Minibinder substitutions against a Nocardia copper-binding protein

The surface that the starting binder covers on this Nocardia copper-binding protein has two parts: a helix rich in leucine and alanine near the N terminus, and a patch of loops and helix where hydrophobic and polar side chains mix. The binder is a helical minibinder of 65 residues. All structures and binding effects described here are computed, not measured.

Target sequence: MTPRRGWGTKRQALTTLAALSALALAACSSGGGDPGAATDRESAITSSPGNSTQIAVSENEFSINIANPPSTAGAYTFVVENSGSVSHDLAIEGPGVESRRTPRIERGESGELAVDLEPGTYTLWCSVGNHRELGMSTEIIVS

Starting binder sequence: DAAEFRRYFPGMSADEIYEYVNPEVEAYLKRRLRGIGSPKRRKRIINRIQKAIMLYLIDFLDRNP

In silico complex, binder last:
């Protein structure tokens, strides 16, 4: 005769989540992940094949942070560290670079992406789930 | 109740739960914000709330495995 119980329960769960999120908004910026820093007990100087400049990228929920973004054309290696709690990646697109991306980077792990950048605007984003829409998108301008 | 919530979404990641619930959440927020501010402002507000929901789910699931 009447409303299905399972459906009503899911709607109540949705309403509760929305209400709790509004209240917890002020408190939930606490990341909690490991800062997965560099690791090695050894100072192994790894391959720097000449002109590849390393760009440190840190990702969490839901930001892409680049300490020293590239500004001039050249060969770069993005070293992407996932300091968050869920999986992330880094995708890049722009002049001379078709949709290149890292593999999926689990929490506390790192990935690398080597690209040759030309003058122009590049878009970088996380392609996992809907993380791009949640804030994981940025641009760099190379001249 | 954490046990009841986990029974309803067993074994699902925060991303999976979010994808399941977000269409109704987004529809509700669009109705609630109808006519308020500009379209860009409404989208920013909705995105901030969606981000907060995702962060809440991540934290909740970490505390209630």

At the start, the binder's Y8, Y20, V21, E24, Y56 and L57 lie along the target helix, at T9, K10, L14 and L17. On the other patch, the binder's third helix gathers around target F62, while its second helix reaches target N130 and H131. Each design is made from and compared with the baseline, meaning the best design so far.

The first design combines F5A, in helix 1, with D15Y, in helix 2. F5 has no steady target contact, while D15 rests against target H131 and hydrogen bonds to it. The pair is predicted to be a strongly affinity-reducing change. No reliable pose emerges. Tyrosine may be too bulky for the aspartate's site, or losing the phenylalanine may loosen the binder itself, and the two effects cannot be separated.

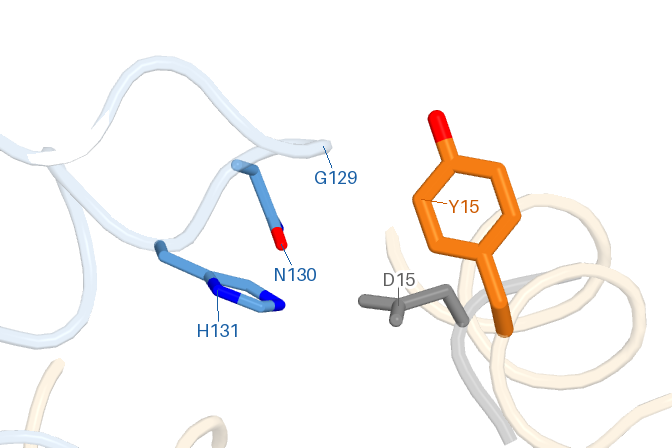
D15Y laid onto the baseline pose near target G129, N130 and H131, with the old side chain gray, the new one orange and target residues blue. Throughout, dashed lines are the polar contacts of just the one model drawn; some don't hold up in repeat predictions, and the text doesn't count them.

Next is A14M, at a helix 2 alanine with no lasting hold on the target. Predicted affinity improves, and this becomes the baseline. M14 lies against target S85 and the pose shifts. Binder D15 leaves target H131 to touch V86 and hydrogen bond to the side chain and backbone of S87, while binder Y18 loses its packing against target N130. The longer side chain probably gives helix 2 a foothold on this loop.

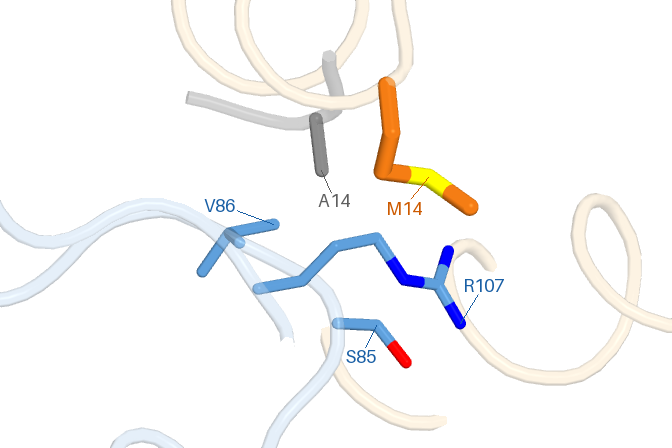
A14M with target S85, V86 and R107.

Y56L replaces a helix 3 tyrosine that now sits against target S21. It leaves modelled binding about unchanged and is not kept. L56 meets target A24, and binder F9 and E24 pick up target A13 and L14, respectively. A smaller hydrophobic side chain seems to serve about as well along this helix.

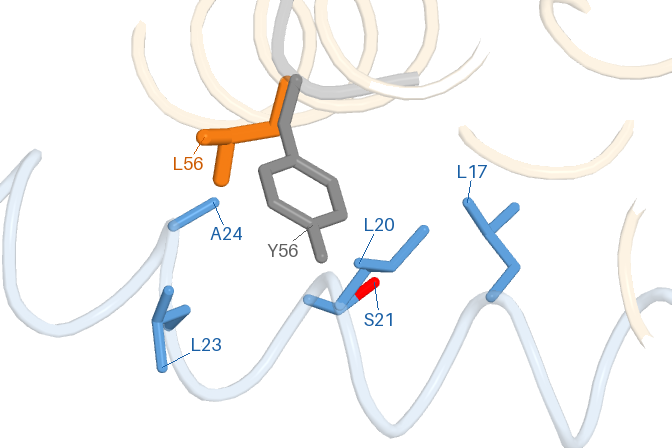
Y56L with target L17, L20, S21, L23 and A24.

E16L and Y20F come together in helix 2, where E16 has no regular partner and Y20 only grazes target T9 and K10. For predicted binding, the pair is very harmful. The binder can no longer be placed with confidence. Both substitutions remove polar groups, but such sparse contacts do not explain the loss.

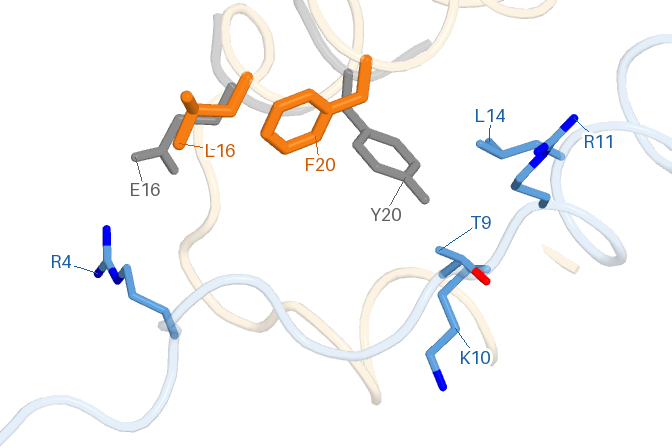
Y20F and E16L laid onto the baseline pose, with target R4, T9, K10, R11 and L14.

F9Q alters a helix 1 residue without steady target contact, and E19K reverses a helix 2 charge that forms a salt bridge with target R104. With both, the binder is expected to bind far less readily. Its pose is uncertain. Lysine may be repelled by that arginine, though replacing the aromatic F9 could also contribute.

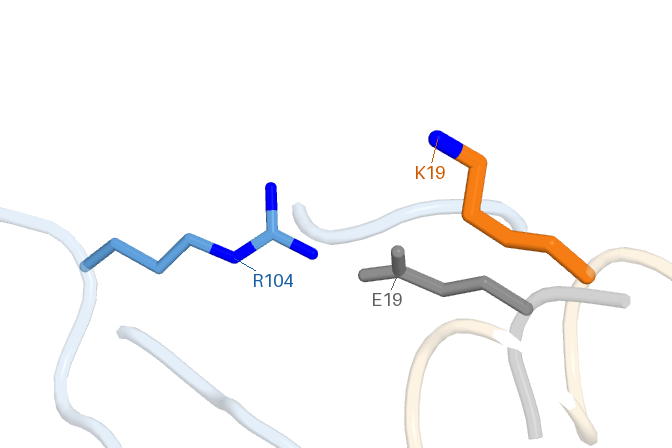
E19K with target R104.

N22E changes a helix 2 asparagine that hydrogen bonds to target N130. The variant is computed to be affinity-enhancing and becomes the baseline, with A14M retained. E22 keeps the hydrogen bond and also nestles against N130, while the pose shifts and binder Y8 meets target T9. Glutamate's extra reach plausibly makes for a better fit to the target's amide.

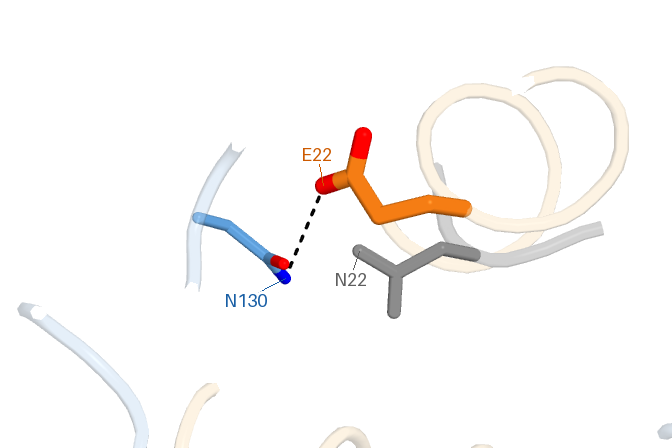
N22E with target N130.

Y8L follows, at a helix 1 tyrosine lying over target T9 and A13. Predicted affinity is maintained, and the baseline stays. L8 covers the same residues and adds target K10, through both packing and a backbone hydrogen bond. The aromatic ring appears dispensable, although the added contacts bring no clear gain.

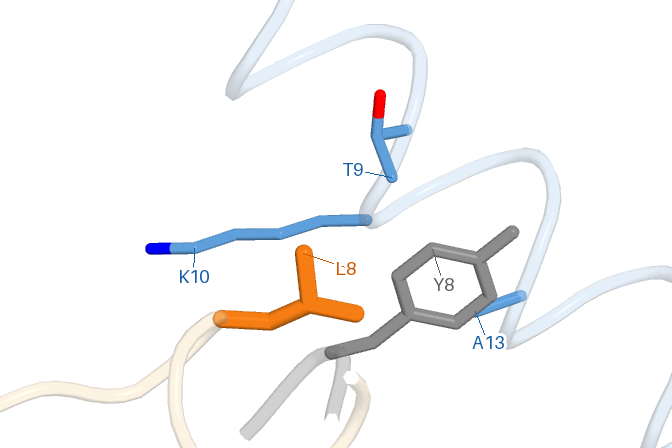
Y8L with target T9, K10 and A13.

E19D shortens the acid paired with target R104, and Y56F takes the hydroxyl off the tyrosine now resting on target L17. Together they leave computed binding essentially unchanged, and neither is adopted. D19 loses the salt bridge, and F56 only brushes target L20 and S21, which suggests that neither original contact is essential.

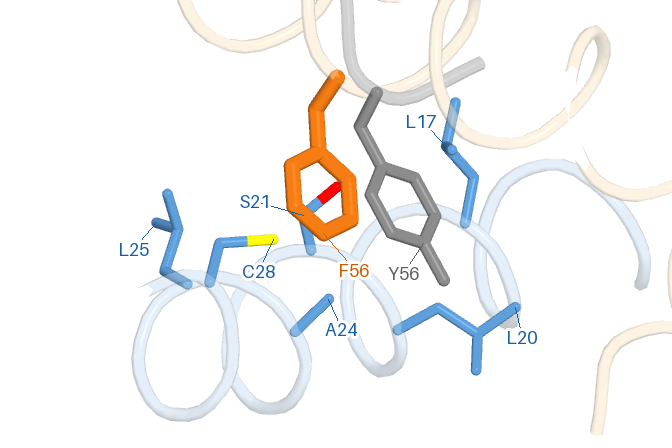
Y56F with target L17, L20, S21, A24, L25 and C28.

R7E reverses the charge of a helix 1 residue with no consistent target contact. For modelled binding it is inconsequential, so R7 stays. E7 finds no partner either, which probably explains why either charge is tolerated.

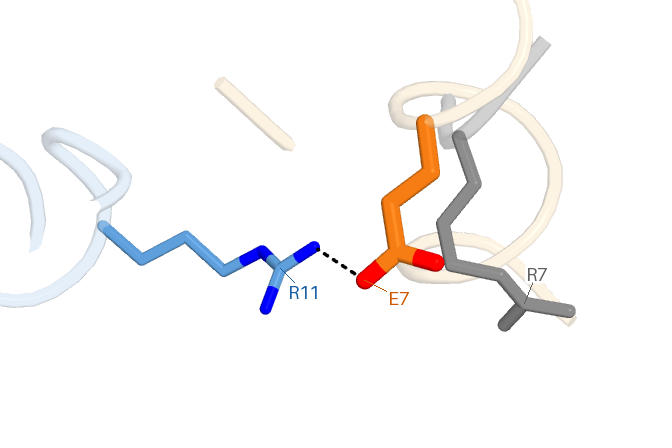
R7E with target R11, the old binder laid onto the new pose.

Y18Q and E24D both fall in helix 2. Y18 fits among target F62, V86 and H131 and hydrogen bonds to N130, while E24 leans on target L14. The binder is now predicted to bind much less readily. There is no dependable pose to inspect. Losing a ring that spans so much of the patch is a likely cause, but E24D may share the responsibility.

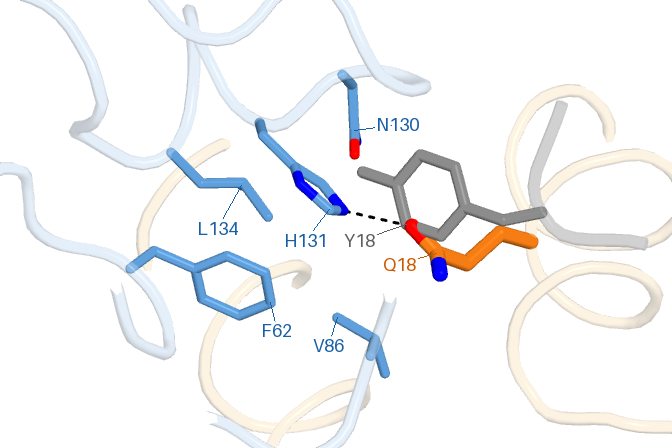
Y18Q with target F62, V86, N130, H131 and L134.

E24I and Y28I replace helix 2 residues that touch target L14 and A18, respectively. In the prediction this is an affinity-neutral change, and it is not carried forward. I24 still reaches target L14, but I28 has no steady contact, and binder Y8 and Y20 let go of target T9 and L14. Any benefit from hydrophobic pairing may be offset by those losses.

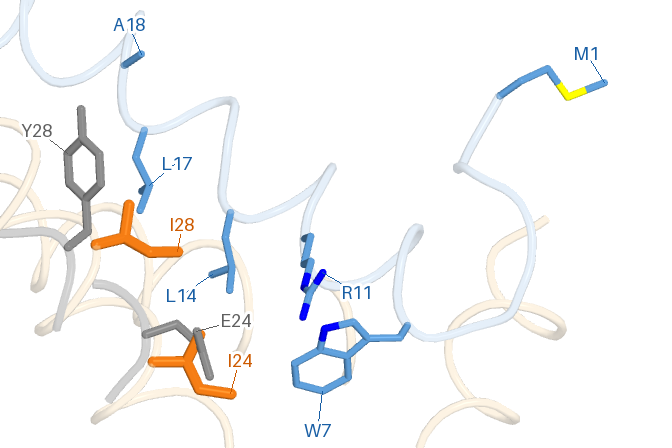
E24I and Y28I with target M1, W7, R11, L14, L17 and A18.

E24M changes only the glutamate beside target L14. Computed affinity holds steady, as does the baseline. M24 makes the same contact, suggesting that the carbon stem of glutamate already provides enough packing here.

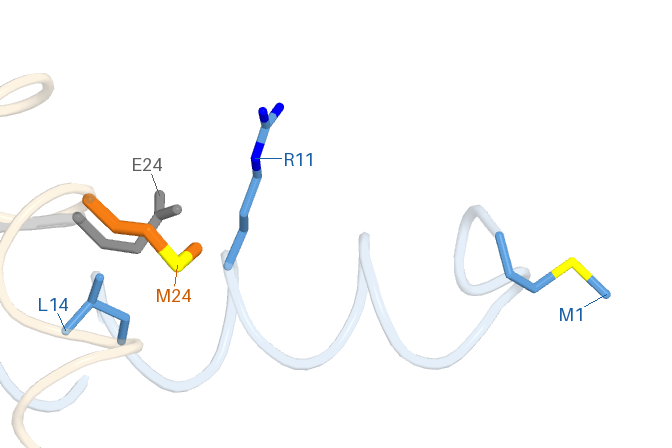
E24M with target M1, R11 and L14.

Y8L returns alongside P10R. Y8 touches target T9 and A13, while P10, in the loop after helix 1, has no stable contact. The pair strengthens predicted binding and joins A14M and N22E in the baseline. L8 lies against target T9, and R10 has no steady partner. Since Y8L alone is neutral, the gain seems to need P10R, by itself or together with the leucine. The contacts do not explain it, though altered loop geometry or charge might.

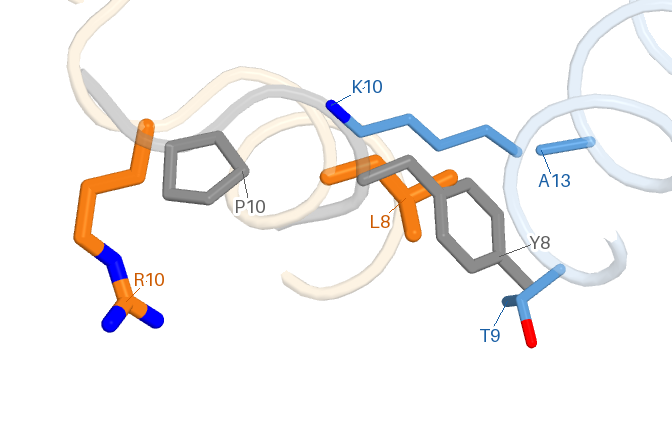
Y8L and P10R with target T9, K10 and A13.

E19D now appears alone, at the glutamate that pairs with target R104. For expected binding it makes little difference, and E19 is retained. D19 scarcely reaches the arginine, and binder E26 no longer sits close to the like charge of target E133. The salt bridge may be worth little, or the relief of repulsion may compensate for it.

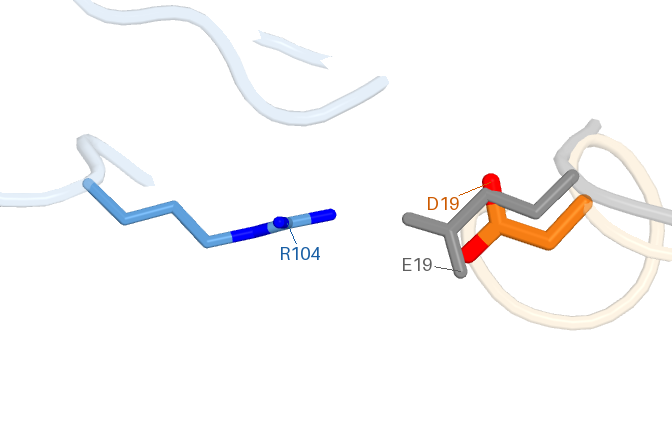
E19D with target R104.

M14R puts an arginine in place of the methionine resting on target S85. The binder is modelled to bind far less readily. R14 touches target S85, V86 and R107, bringing its positive charge close to that of R107. Binder Y18 trades its hydrogen bond from target N130 to H131, and binder F5 leaves target A13. Repulsion probably outweighs the added contacts, which include new hydrogen bonds from helix 3.

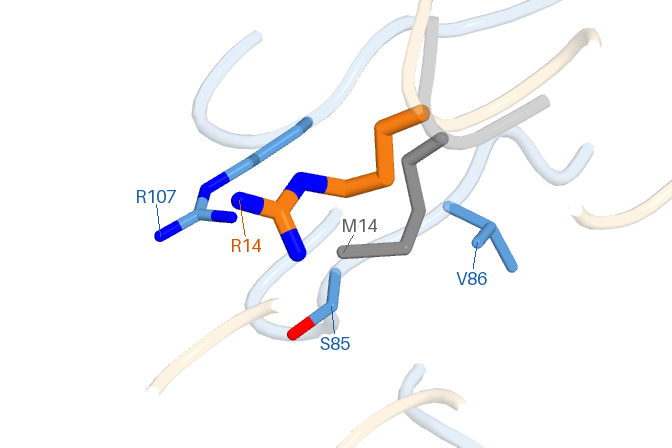
M14R with target S85, V86 and R107.

E22L replaces the glutamate that touches and hydrogen bonds to target N130. This is predicted to be a sharply affinity-reducing change. L22 makes no lasting contact, binder Y18 slips off target F62 and V86, and binder D15 comes near the like charge of target E106. Leucine's side chain cannot hydrogen bond as asparagine and glutamate do, so the polar link likely helps to position helix 2.

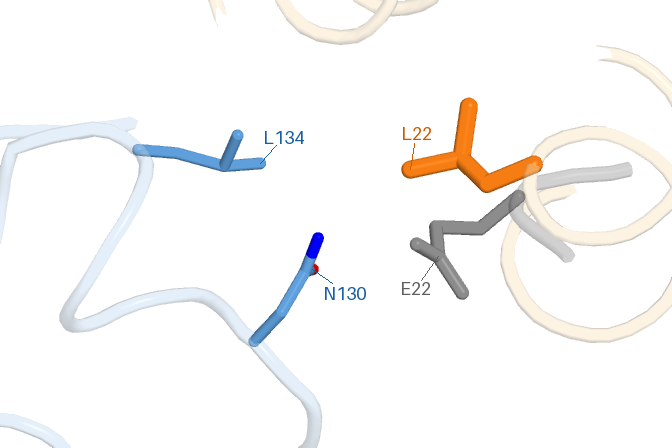
E22L with target N130 and L134.

L8E is paired with D15W. L8 touches target T9, while D15 hydrogen bonds to target S87 and forms a salt bridge with R104. Predicted affinity worsens greatly. No trustworthy pose results. Tryptophan seems ill suited to the aspartate's polar site, but the new charge at binder position 8 could matter too.

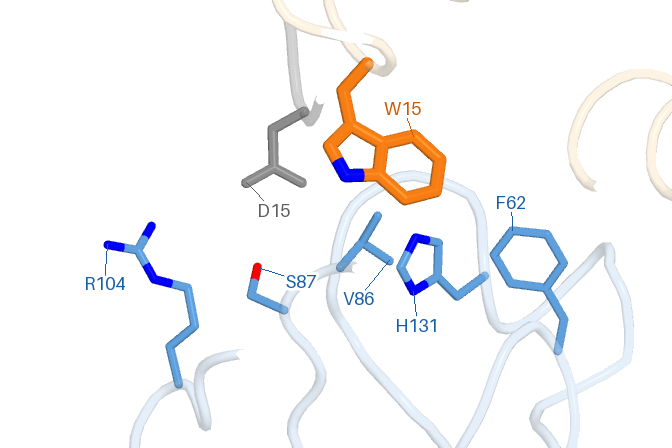
D15W with target F62, V86, S87, R104 and H131.

M14R is combined with E24I. M14 sits on target S85, and E24 lies against target L14 while forming a salt bridge with R11. The combination weakens computed binding, and the baseline stands. R14 hydrogen bonds to the backbone of target S85 but again crowds R107, and I24 only skims target R11 and L14. Binder F5 and Y28 also lose their contacts with target A13 and A18. Charge repulsion fits this result as it does M14R alone, though the drop here is smaller.

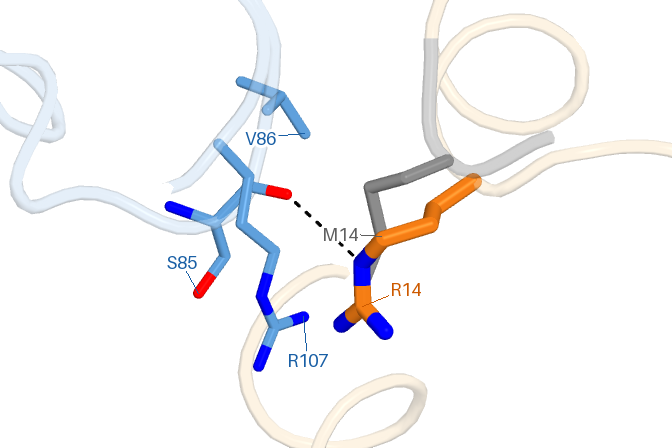
M14R with target S85, V86 and R107.

The best design overall carries Y8L, P10R, A14M and N22E. It is predicted to bind far better than the starting binder, and its interface is modelled with confidence.

Final binder sequence: DAAEFRRLFRGMSMDEIYEYVEPEVEAYLKRRLRGIGSPKRRKRIINRIQKAIMLYLIDFLDRNP

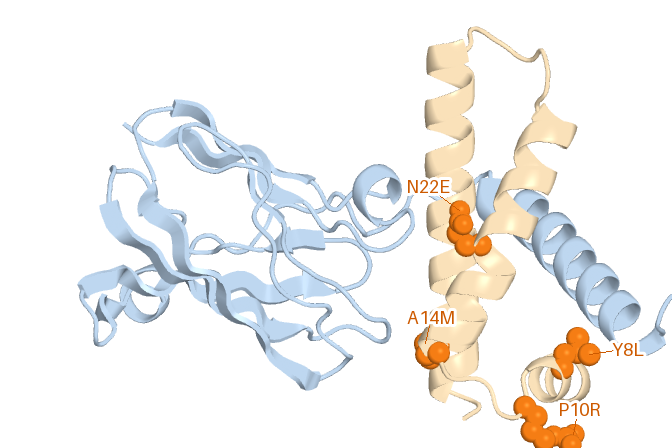
The whole final complex, with the target pale blue, the binder pale orange and the side chains that differ from the start as orange spheres.

The predictions favor a binder whose second helix is well seated on the target's mixed patch. They prefer a long, uncharged side chain such as methionine at binder position 14, against target S85, and a hydrogen-bonding one at position 22, where glutamate suits target N130 better than asparagine does. They also support keeping binder D15 for target S87 and R104, and binder Y18 among target F62, V86 and H131, although these are only ever changed alongside another residue. Binder K51, M54, L55 and I58 supply further packing around target F62 and V86. Arginine at binder position 10 is favored in the company of L8, for reasons that remain unclear.

Along the target's N-terminal helix the predictions are more permissive, accepting alternative hydrophobic side chains at binder positions 8, 24 and 56, and either acid serves at position 19 near target R104. The clearest things to avoid are a positive charge at binder position 14, beside target R107, and a nonpolar side chain at position 22. Bulky aromatics at position 15, lysine at position 19 and the combination of E16L with Y20F are also suspect, on the evidence of paired substitutions alone.